The target is a GFA family protein from Mesorhizobium.

Target sequence: MAHDPIDTLGKATRHNMLVKAECSCGNVRYCRSADLMMVYGGGLDPLKLKFDCSRCKPQITITLLEVHPEHLPKRLMVHKPMKGPDGKIHWTTERFRG

Starting antibody Fv, with each chain numbered sequentially: VH: QVQLQESGPGLVKPSETLSLTCTVSGFSIDEYLLHWVRQAPGKGLEWLGVILNEDKNHYNTPFTSRLTISVDTSKNQFSLKLSSVTAADTAVYYCARMENGYFDHWGQGTLVTVSS VL: EIVLTQSPDFQSVTPKEKVTITCRASQSVYYNLHWYQQKPDQSPKLLIKHATTLESGIPSRFSGSGSGTDFTLTINSLEAEDAATYYCQQFENFRATFGQGTKLEIK

The two are predicted to dock like this:
């Protein structure tokens, strides 16, 4: 047993990971694991998250990334989910600050 | 059944270190953000900090130089150490589990008295 | 830091009356404002989450409203068992804050 897999948002948060969602059309979004955890729960597998692309929806690839500032885009924007009063999830965008 | 339980000495001398442990059951410590909150007698709730990961915990500003929060995943426990205590640190200390930005479960609290 | 200011600090109320408690945030927290009840010698108990959503098992006489910076907790017909201290709470940027509390007593 080499190591414990990162198969929950809780574990991803403990490892300070970003969730990258990449549509086959080239659209890319980044989320902090902790922000996703606050909405979807810590027990959810990050690879089972559902993301939509308004231009196309054939394939969404989800990748977990460690935060290495030298390897991330400068001026990175992250998408943050928030629960609204209707119980639906609303998304905002903010500057990634680590 | 989700449970959190604080444990540690109820009496600590001034200038020493206050040390508490929260033992959790009914959930994995890795799946939730866990916090320490305290309440001085007759006063309001005061947030102390949250355990995020080994490299990045967030502490309430007045405590950044004195407070350490740590986790032992294998024991399903997390701990608080507050150094250089004074009478102002006398309080009931709670551990609390956060779900979606709110505290859905609290320990029953433990009174720590700082006195000679 | 986001400061939460509750009003009033203390209120003496008659059973069956309507009670309102306000919480004002120093900057917008959207709907991420939560309410707790704490009785003497007890842990806080979650009442309202995300400004308006009643927690399971909480009586329907409790309700919450507001968004952004201005929030209200309402008890429509006060019961004797509602004598307690009430707190609002937010969690932005991995920092939680509580309001200073509102103590309700029964006349």
């Amino acid at each position: 047993m080499a190591h414990d897999p990162i198969d929950t948002l809780g574990k991803a948060t403990r490892h300070n990971m970003l969730v990258k969602a990449e549509c086959s059309c080239g659209n890319v979004r980044y989320c902090r694991s902790a922000d996703l955890m606050m909405v979807y729960g810590g027990g959810l597998d990050p690879l089972k998250l559902k993301f939509d692309c308004s231009r196309c929806k054939p394939q969404i690839t989800i990748t977990l990334l460690e935060v290495h500032p030298e390897h991330l885009p400068k001026r990175l924007m992250v998408h943050k989910p928030m629960k609204g009063p209707d119980g639906k999830i609303h998304w905002t965008t903010e500057r990634f600050r680590g | 059944q989700v449970q959190l339980q604080e444990s540690g000495p109820g009496l600590v001398k001034p200038s020493e270190t206050l040390s508490l442990t929260c033992t959790v059951s009914g959930f994995s410590i890795d799946e939730y953000l866990l916090h320490w909150v305290r309440q001085a007698p007759g006063k309001g709730l005061e947030w102390l900090g949250v355990i995020l990961n080994e490299d990045k915990n967030h502490y309430n500003t007045p405590f950044t130089s004195r407070l350490t929060i740590s986790v032992d995943t294998s024991k399903n426990q997390f701990s608080l150490k507050l150094s250089s205590v004074t009478a102002a640190d006398t309080a009931v200390y709670y551990c609390a589990r956060m779900e979606n930005g709110y505290f859905d479960h609290w320990g029953q609290g433990t009174l720590v008295t700082v006195s000679s | 830091e986001i400061v939460l200011t509750q009003s009033p600090d203390f209120q003496s109320v008659t059973p069956k009356e309507k009670v309102t408690i306000t919480c004002r945030a120093s900057q917008s927290v959207y709907y991420n404002l939560h309410w707790y009840q704490q009785k003497p010698d007890q842990s806080p108990k979650l009442l309202i989450k995300h400004a308006t959503t009643l927690e399971s098992g909480i009586p329907s006489r409790f309700s919450g409203s507001g968004s952004g910076t201005d929030f209200t907790l309402t008890i429509n017909s006060l019961e004797a068992e509602d004598a307690a201290t009430y707190y609002c709470q937010q969690f932005e940027n991995f920092r939680a804050t509580f309001g200073q509390g509102t103590k309700l007593e029964i006349k």

All structures here are modelled, and every verdict on binding is a prediction computed from the modelled interface, not a measurement.

## Variant 1: light Y31

The light chain mutation Y to V at position 31 leaves predicted binding about the same. Tyrosine rests against target P85, and valine keeps that contact while also reaching target G84. A small hydrophobic group appears to serve this loop as well as a ring does. The starting design remains the incumbent, the best design so far and the parent of the next variant.

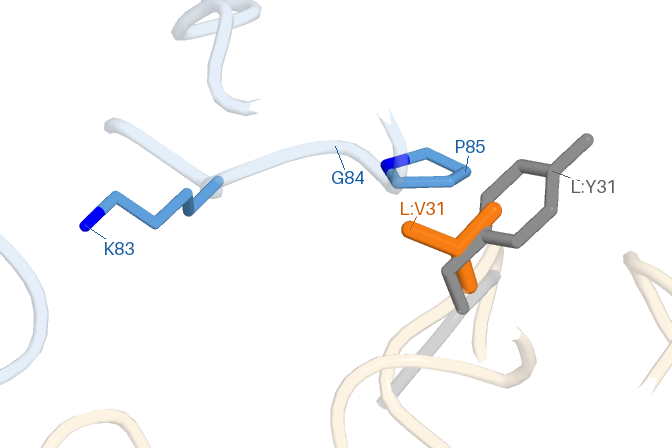
Light Y (gray) to V (orange) at position 31, with target K83, G84 and P85 in blue. Dashes in these pictures mark polar contacts in a single prediction; the description keeps to bonds found in a majority of the models.

## Variant 2: light Y31

With Y to G at light position 31, the design is a poorer predicted binder. Glycine has no side chain and only grazes target K83, G84 and P85. New contacts, light S67 with target P85 and light F94 with target M38, apparently do not make up for the lost packing. Tyrosine stays.

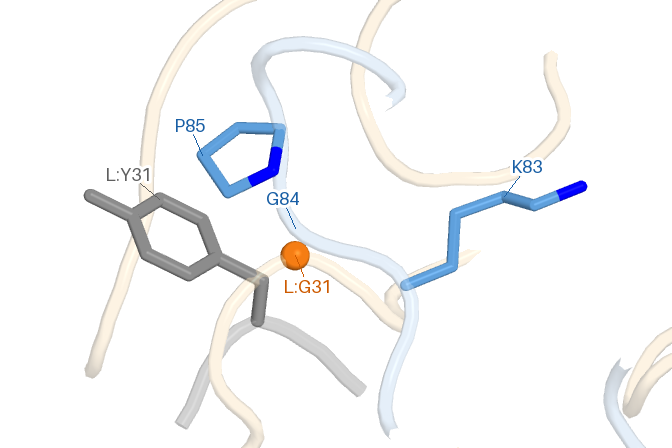
Light Y to G at position 31, beside target K83, G84 and P85.

## Variant 3: light Y31

Changing Y to H at light position 31 makes little difference to the modelled interaction. Histidine lies against target P85 as tyrosine does, which suggests that either flat ring can cover the proline. The incumbent is kept.

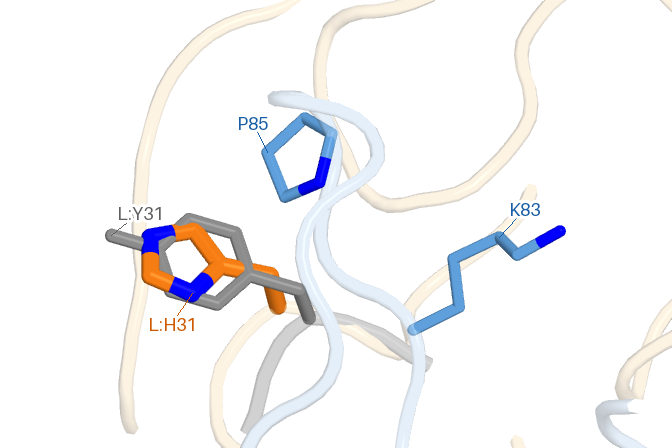
Light Y to H at position 31, with target K83 and P85.

## Variant 4: light Y30

Predicted binding holds steady after Y to S at light position 30. The tyrosine leans on target M82, which the short serine scarcely reaches, and heavy N100 also loses its contact with target M38. Neither contact seems to contribute much in this design, and the incumbent stands.

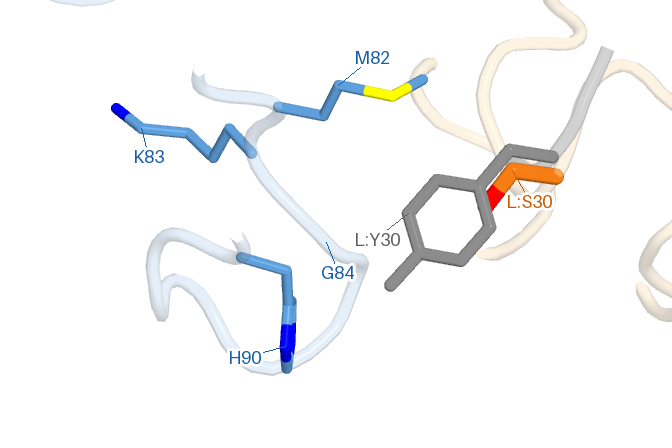
Light Y to S at position 30, near target M82, K83, G84 and H90.

## Variant 5: light F94

Mutating F to N at light position 94 gives a far poorer predicted binder. In the incumbent, this CDR-L3 phenylalanine sits against A34 in a target helix. The variant cannot be placed reliably, so its contacts are unknown, but a small polar amide is plausibly a bad substitute for a ring covering a nonpolar surface. Phenylalanine stays.

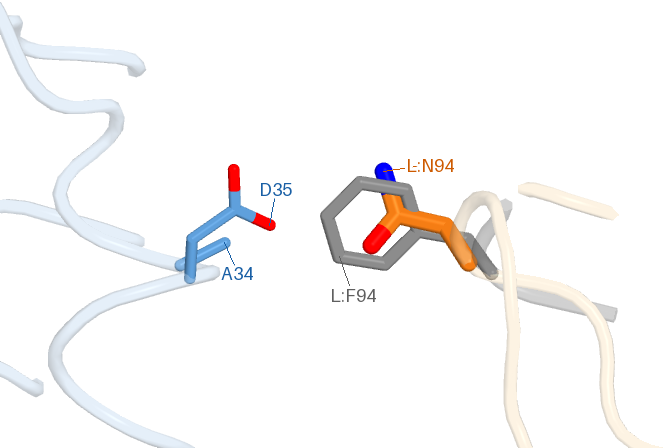
Light F to N at position 94, with target A34 and D35.

## Variant 6: heavy L52

On the heavy chain, L to Y at position 52 makes the modelled interaction weaker. Like leucine, tyrosine touches target T13 and hydrogen bonds through its backbone to target R14. It adds packing with target A34 and a hydrogen bond to target N16, while heavy I51 settles against target R14. These gains do not explain the decline, and leucine is retained.

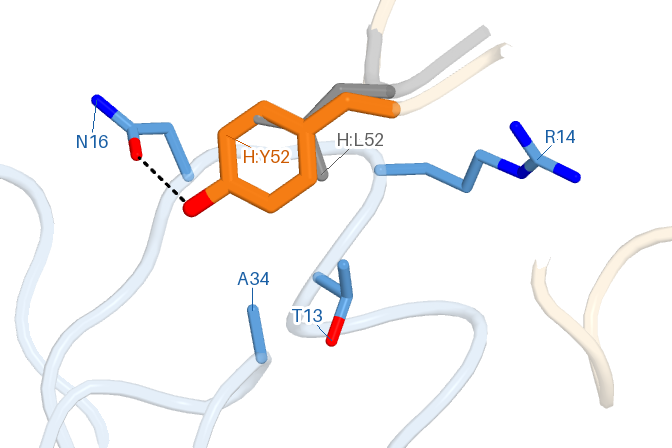
Heavy L to Y at position 52, among target T13, R14, N16 and A34.

## Variant 7: heavy N100

The variant with N to D at heavy position 100 is about level with the incumbent as a predicted binder. Asparagine's contact with target M38 gives way to a salt bridge from aspartate to target K83. The pose shifts, and light E92 loses its salt bridge to target K80, so gain and loss may cancel. The mutation is not kept.

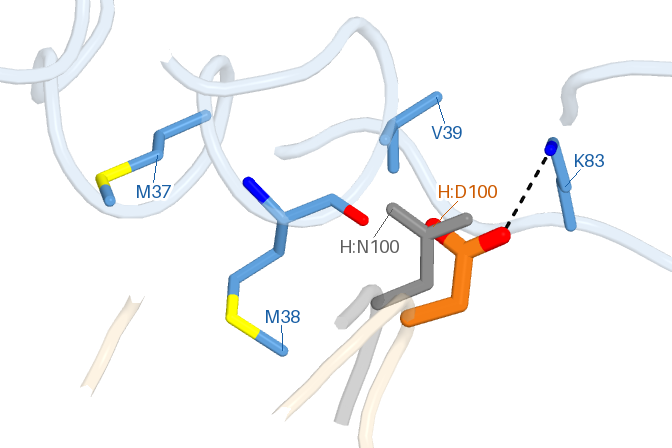
Heavy N to D at position 100, with target M37, M38, V39 and K83.

## Variant 8: light Y30

Going from Y to G at light position 30 leaves the modelled interaction about as strong as before. Glycine gives up the packing against target M82 and finds no lasting partner. Together with the serine result, this suggests that the ring is dispensable here. The incumbent is unchanged.

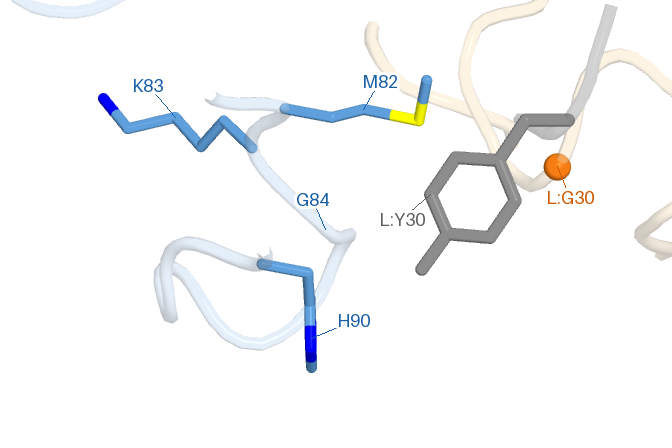
Light Y to G at position 30, near target M82, K83, G84 and H90.

## Variant 9: heavy Y32

The mutation Y to F at heavy position 32 yields a comparable predicted binder. The tyrosine's backbone hydrogen bonds to target R14, whereas phenylalanine only brushes target R14 and M37. The hydroxyl, which is all that separates these residues, appears unimportant. With nothing gained, tyrosine stays.

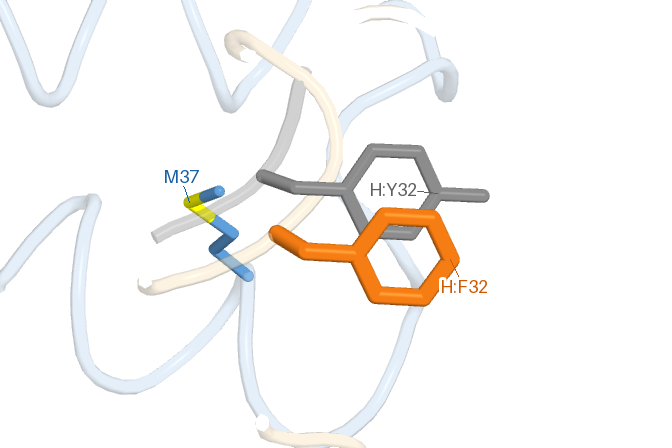
Heavy Y to F at position 32, beside target M37.

## Variant 10: heavy G101

With G to K at heavy position 101, the modelled interaction gets stronger. Glycine hardly reaches target M38, but lysine packs against it, probably using the hydrocarbon stretch beneath its charged tip. The gain comes even though heavy M98 loses contact with target M38 and light E92 loses its salt bridge to target K80. This variant becomes the incumbent.

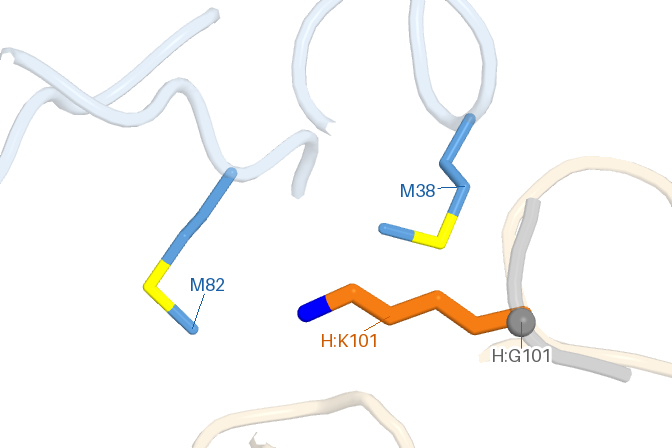
Heavy G to K at position 101, with target M38 and M82.

## Variant 11: heavy I51

On the new incumbent, I to G at heavy position 51 has no clear effect on predicted binding. Both residues hydrogen bond to target R14 through the backbone, which likely explains why the side chain can go. The mutation is not carried forward.

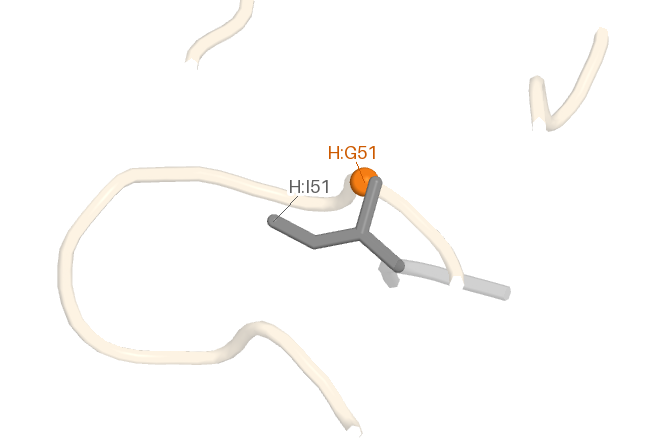
Heavy I to G at position 51, with no target residue near enough to draw.

## Variant 12: heavy N53

The modelled interaction gets much weaker with N to K at heavy position 53. Asparagine hydrogen bonds to the backbone of target T13 and lies against target R14. No dependable pose emerges for the variant, though a longer, positive side chain might both miss that bond and repel the arginine. Asparagine is kept.

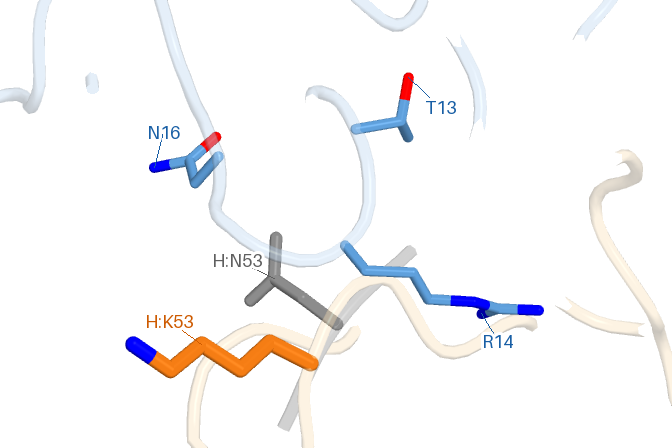
Heavy N to K at position 53, with target T13, R14 and N16.

## Variant 13: light Y31

Introducing Y to R at light position 31 produces a much poorer predicted binder. Tyrosine covers target P85, but the variant's placement is too uncertain to assign contacts. Since valine and histidine are tolerated in the starting design, arginine's length or its positive charge near target K83 may be the trouble. The incumbent holds.

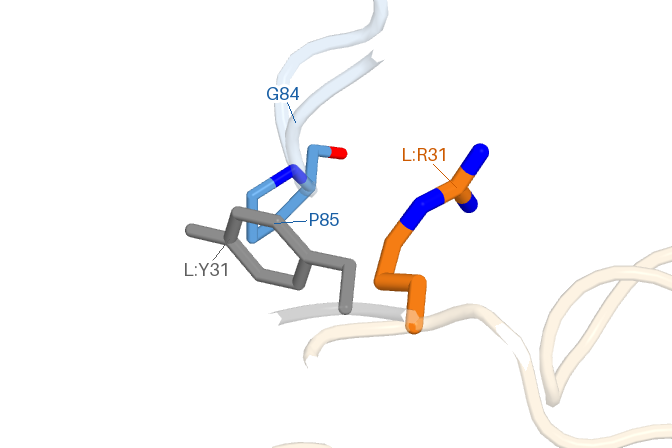
Light Y to R at position 31, beside target G84 and P85.

## Variant 14: heavy D55

The design with D to F at heavy position 55 is a better predicted binder. Aspartate has no stable partner, whereas phenylalanine lies against target N16 and P69, loop residues whose amide and ring plausibly suit an aromatic face. Heavy N53 gains packing and a hydrogen bond with target N16, and light Y31 bonds to the backbone of target K83.

In exchange, heavy D30 loses its salt bridge to target R14, and heavy E31 its backbone hydrogen bond with target G42. The variant, which also carries heavy K101, takes over as incumbent.

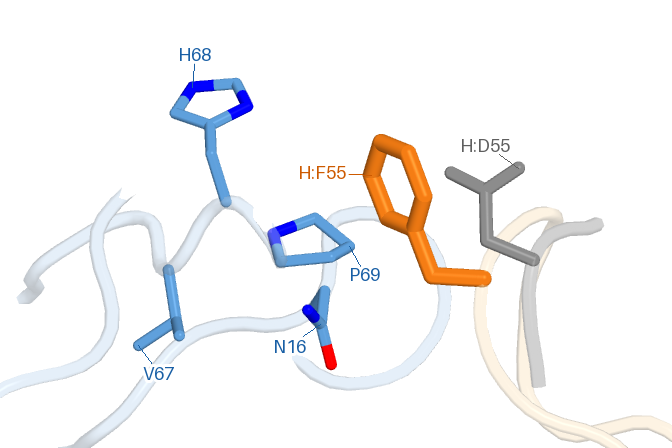
Heavy D to F at position 55, with target N16, V67, H68 and P69.

## Variant 15: heavy L33

After L to M at heavy position 33, the modelled interaction is far weaker. Leucine nestles against M37 and M38 of a target helix, and the variant has no trustworthy pose for comparison. Methionine is also hydrophobic, so leucine's compact, branched shape may be what matters. Leucine stays.

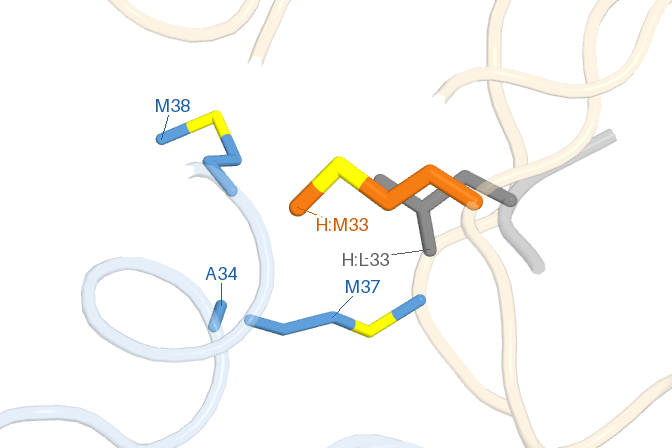
Heavy L to M at position 33, near target A34, M37 and M38.

## Variant 16: heavy N100

Mutating N to K at heavy position 100 strengthens the modelled interaction. In this incumbent, asparagine only skims target M37, M38, V39 and G41, while lysine lies along target M38, V39, Y40 and G41. Its length probably lets it cover the end of the helix, which the shorter asparagine and aspartate do not.

Heavy M98 regains target M38, although light Y31 loses its hydrogen bond to target K83 and its packing with target K83 and G84. Heavy K100 joins F55 and K101 in the incumbent.

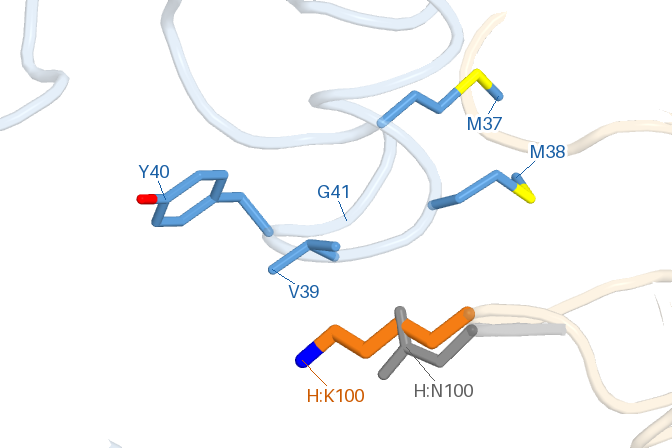
Heavy N to K at position 100, along target M37 through G41.

## Variant 17: heavy L33

A far poorer predicted binder results from L to E at heavy position 33. Leucine contacts target M37 and M38, while the variant cannot be positioned with confidence. Burying a carboxylate against methionines is likely costly, and the methionine variant suggests that shape counts too. The mutation is dropped.

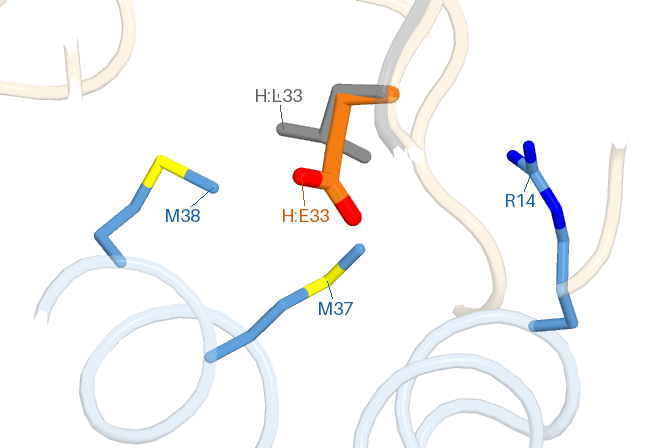
Heavy L to E at position 33, laid onto the incumbent's pose, with target R14, M37 and M38.

## What the target wants

The best design is a far better predicted binder than the start, and its interface is modelled with confidence. Its mutations are all on the heavy chain: D to F at position 55, N to K at position 100 and G to K at position 101.

Final design: VH: QVQLQESGPGLVKPSETLSLTCTVSGFSIDEYLLHWVRQAPGKGLEWLGVILNEFKNHYNTPFTSRLTISVDTSKNQFSLKLSSVTAADTAVYYCARMEKKYFDHWGQGTLVTVSS VL: EIVLTQSPDFQSVTPKEKVTITCRASQSVYYNLHWYQQKPDQSPKLLIKHATTLESGIPSRFSGSGSGTDFTLTINSLEAEDAATYYCQQFENFRATFGQGTKLEIK

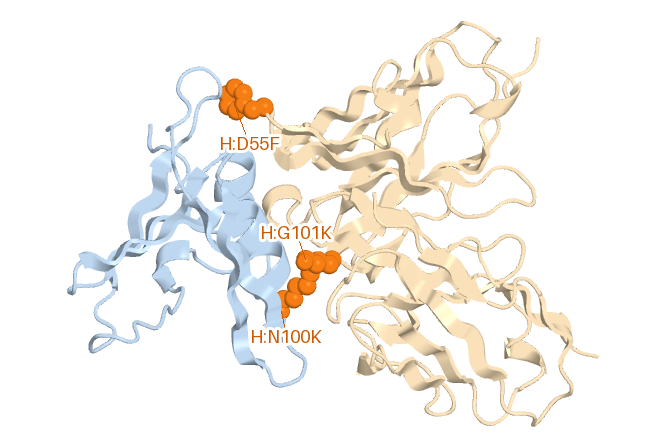
The final complex, with the target pale blue, the binder pale orange and side chains that differ from the start as orange spheres.

The predictions favor close packing along the target's helical surface from A34 to Y40. That means an aromatic ring at light 94, leucine at heavy 33 and long side chains at heavy 100 and 101, with heavy M98 and light F91 also meeting target M38. The lysines make packing contacts, so their reach may matter more than their charge.

Around target T13, R14 and N16, the models favor a short hydrogen-bonding asparagine at heavy 53, leucine over tyrosine at heavy 52, and a ring at heavy 55 that extends to target P69. Target R14 is held by the backbones of heavy I29, Y32, I51 and L52.

The side chains at light 30 and heavy 51 appear optional, while light 31 does best with an uncharged side chain against target P85. The predictions argue against glycine or arginine at light 31, asparagine at light 94, lysine at heavy 53, and glutamate or even the seemingly conservative methionine at heavy 33.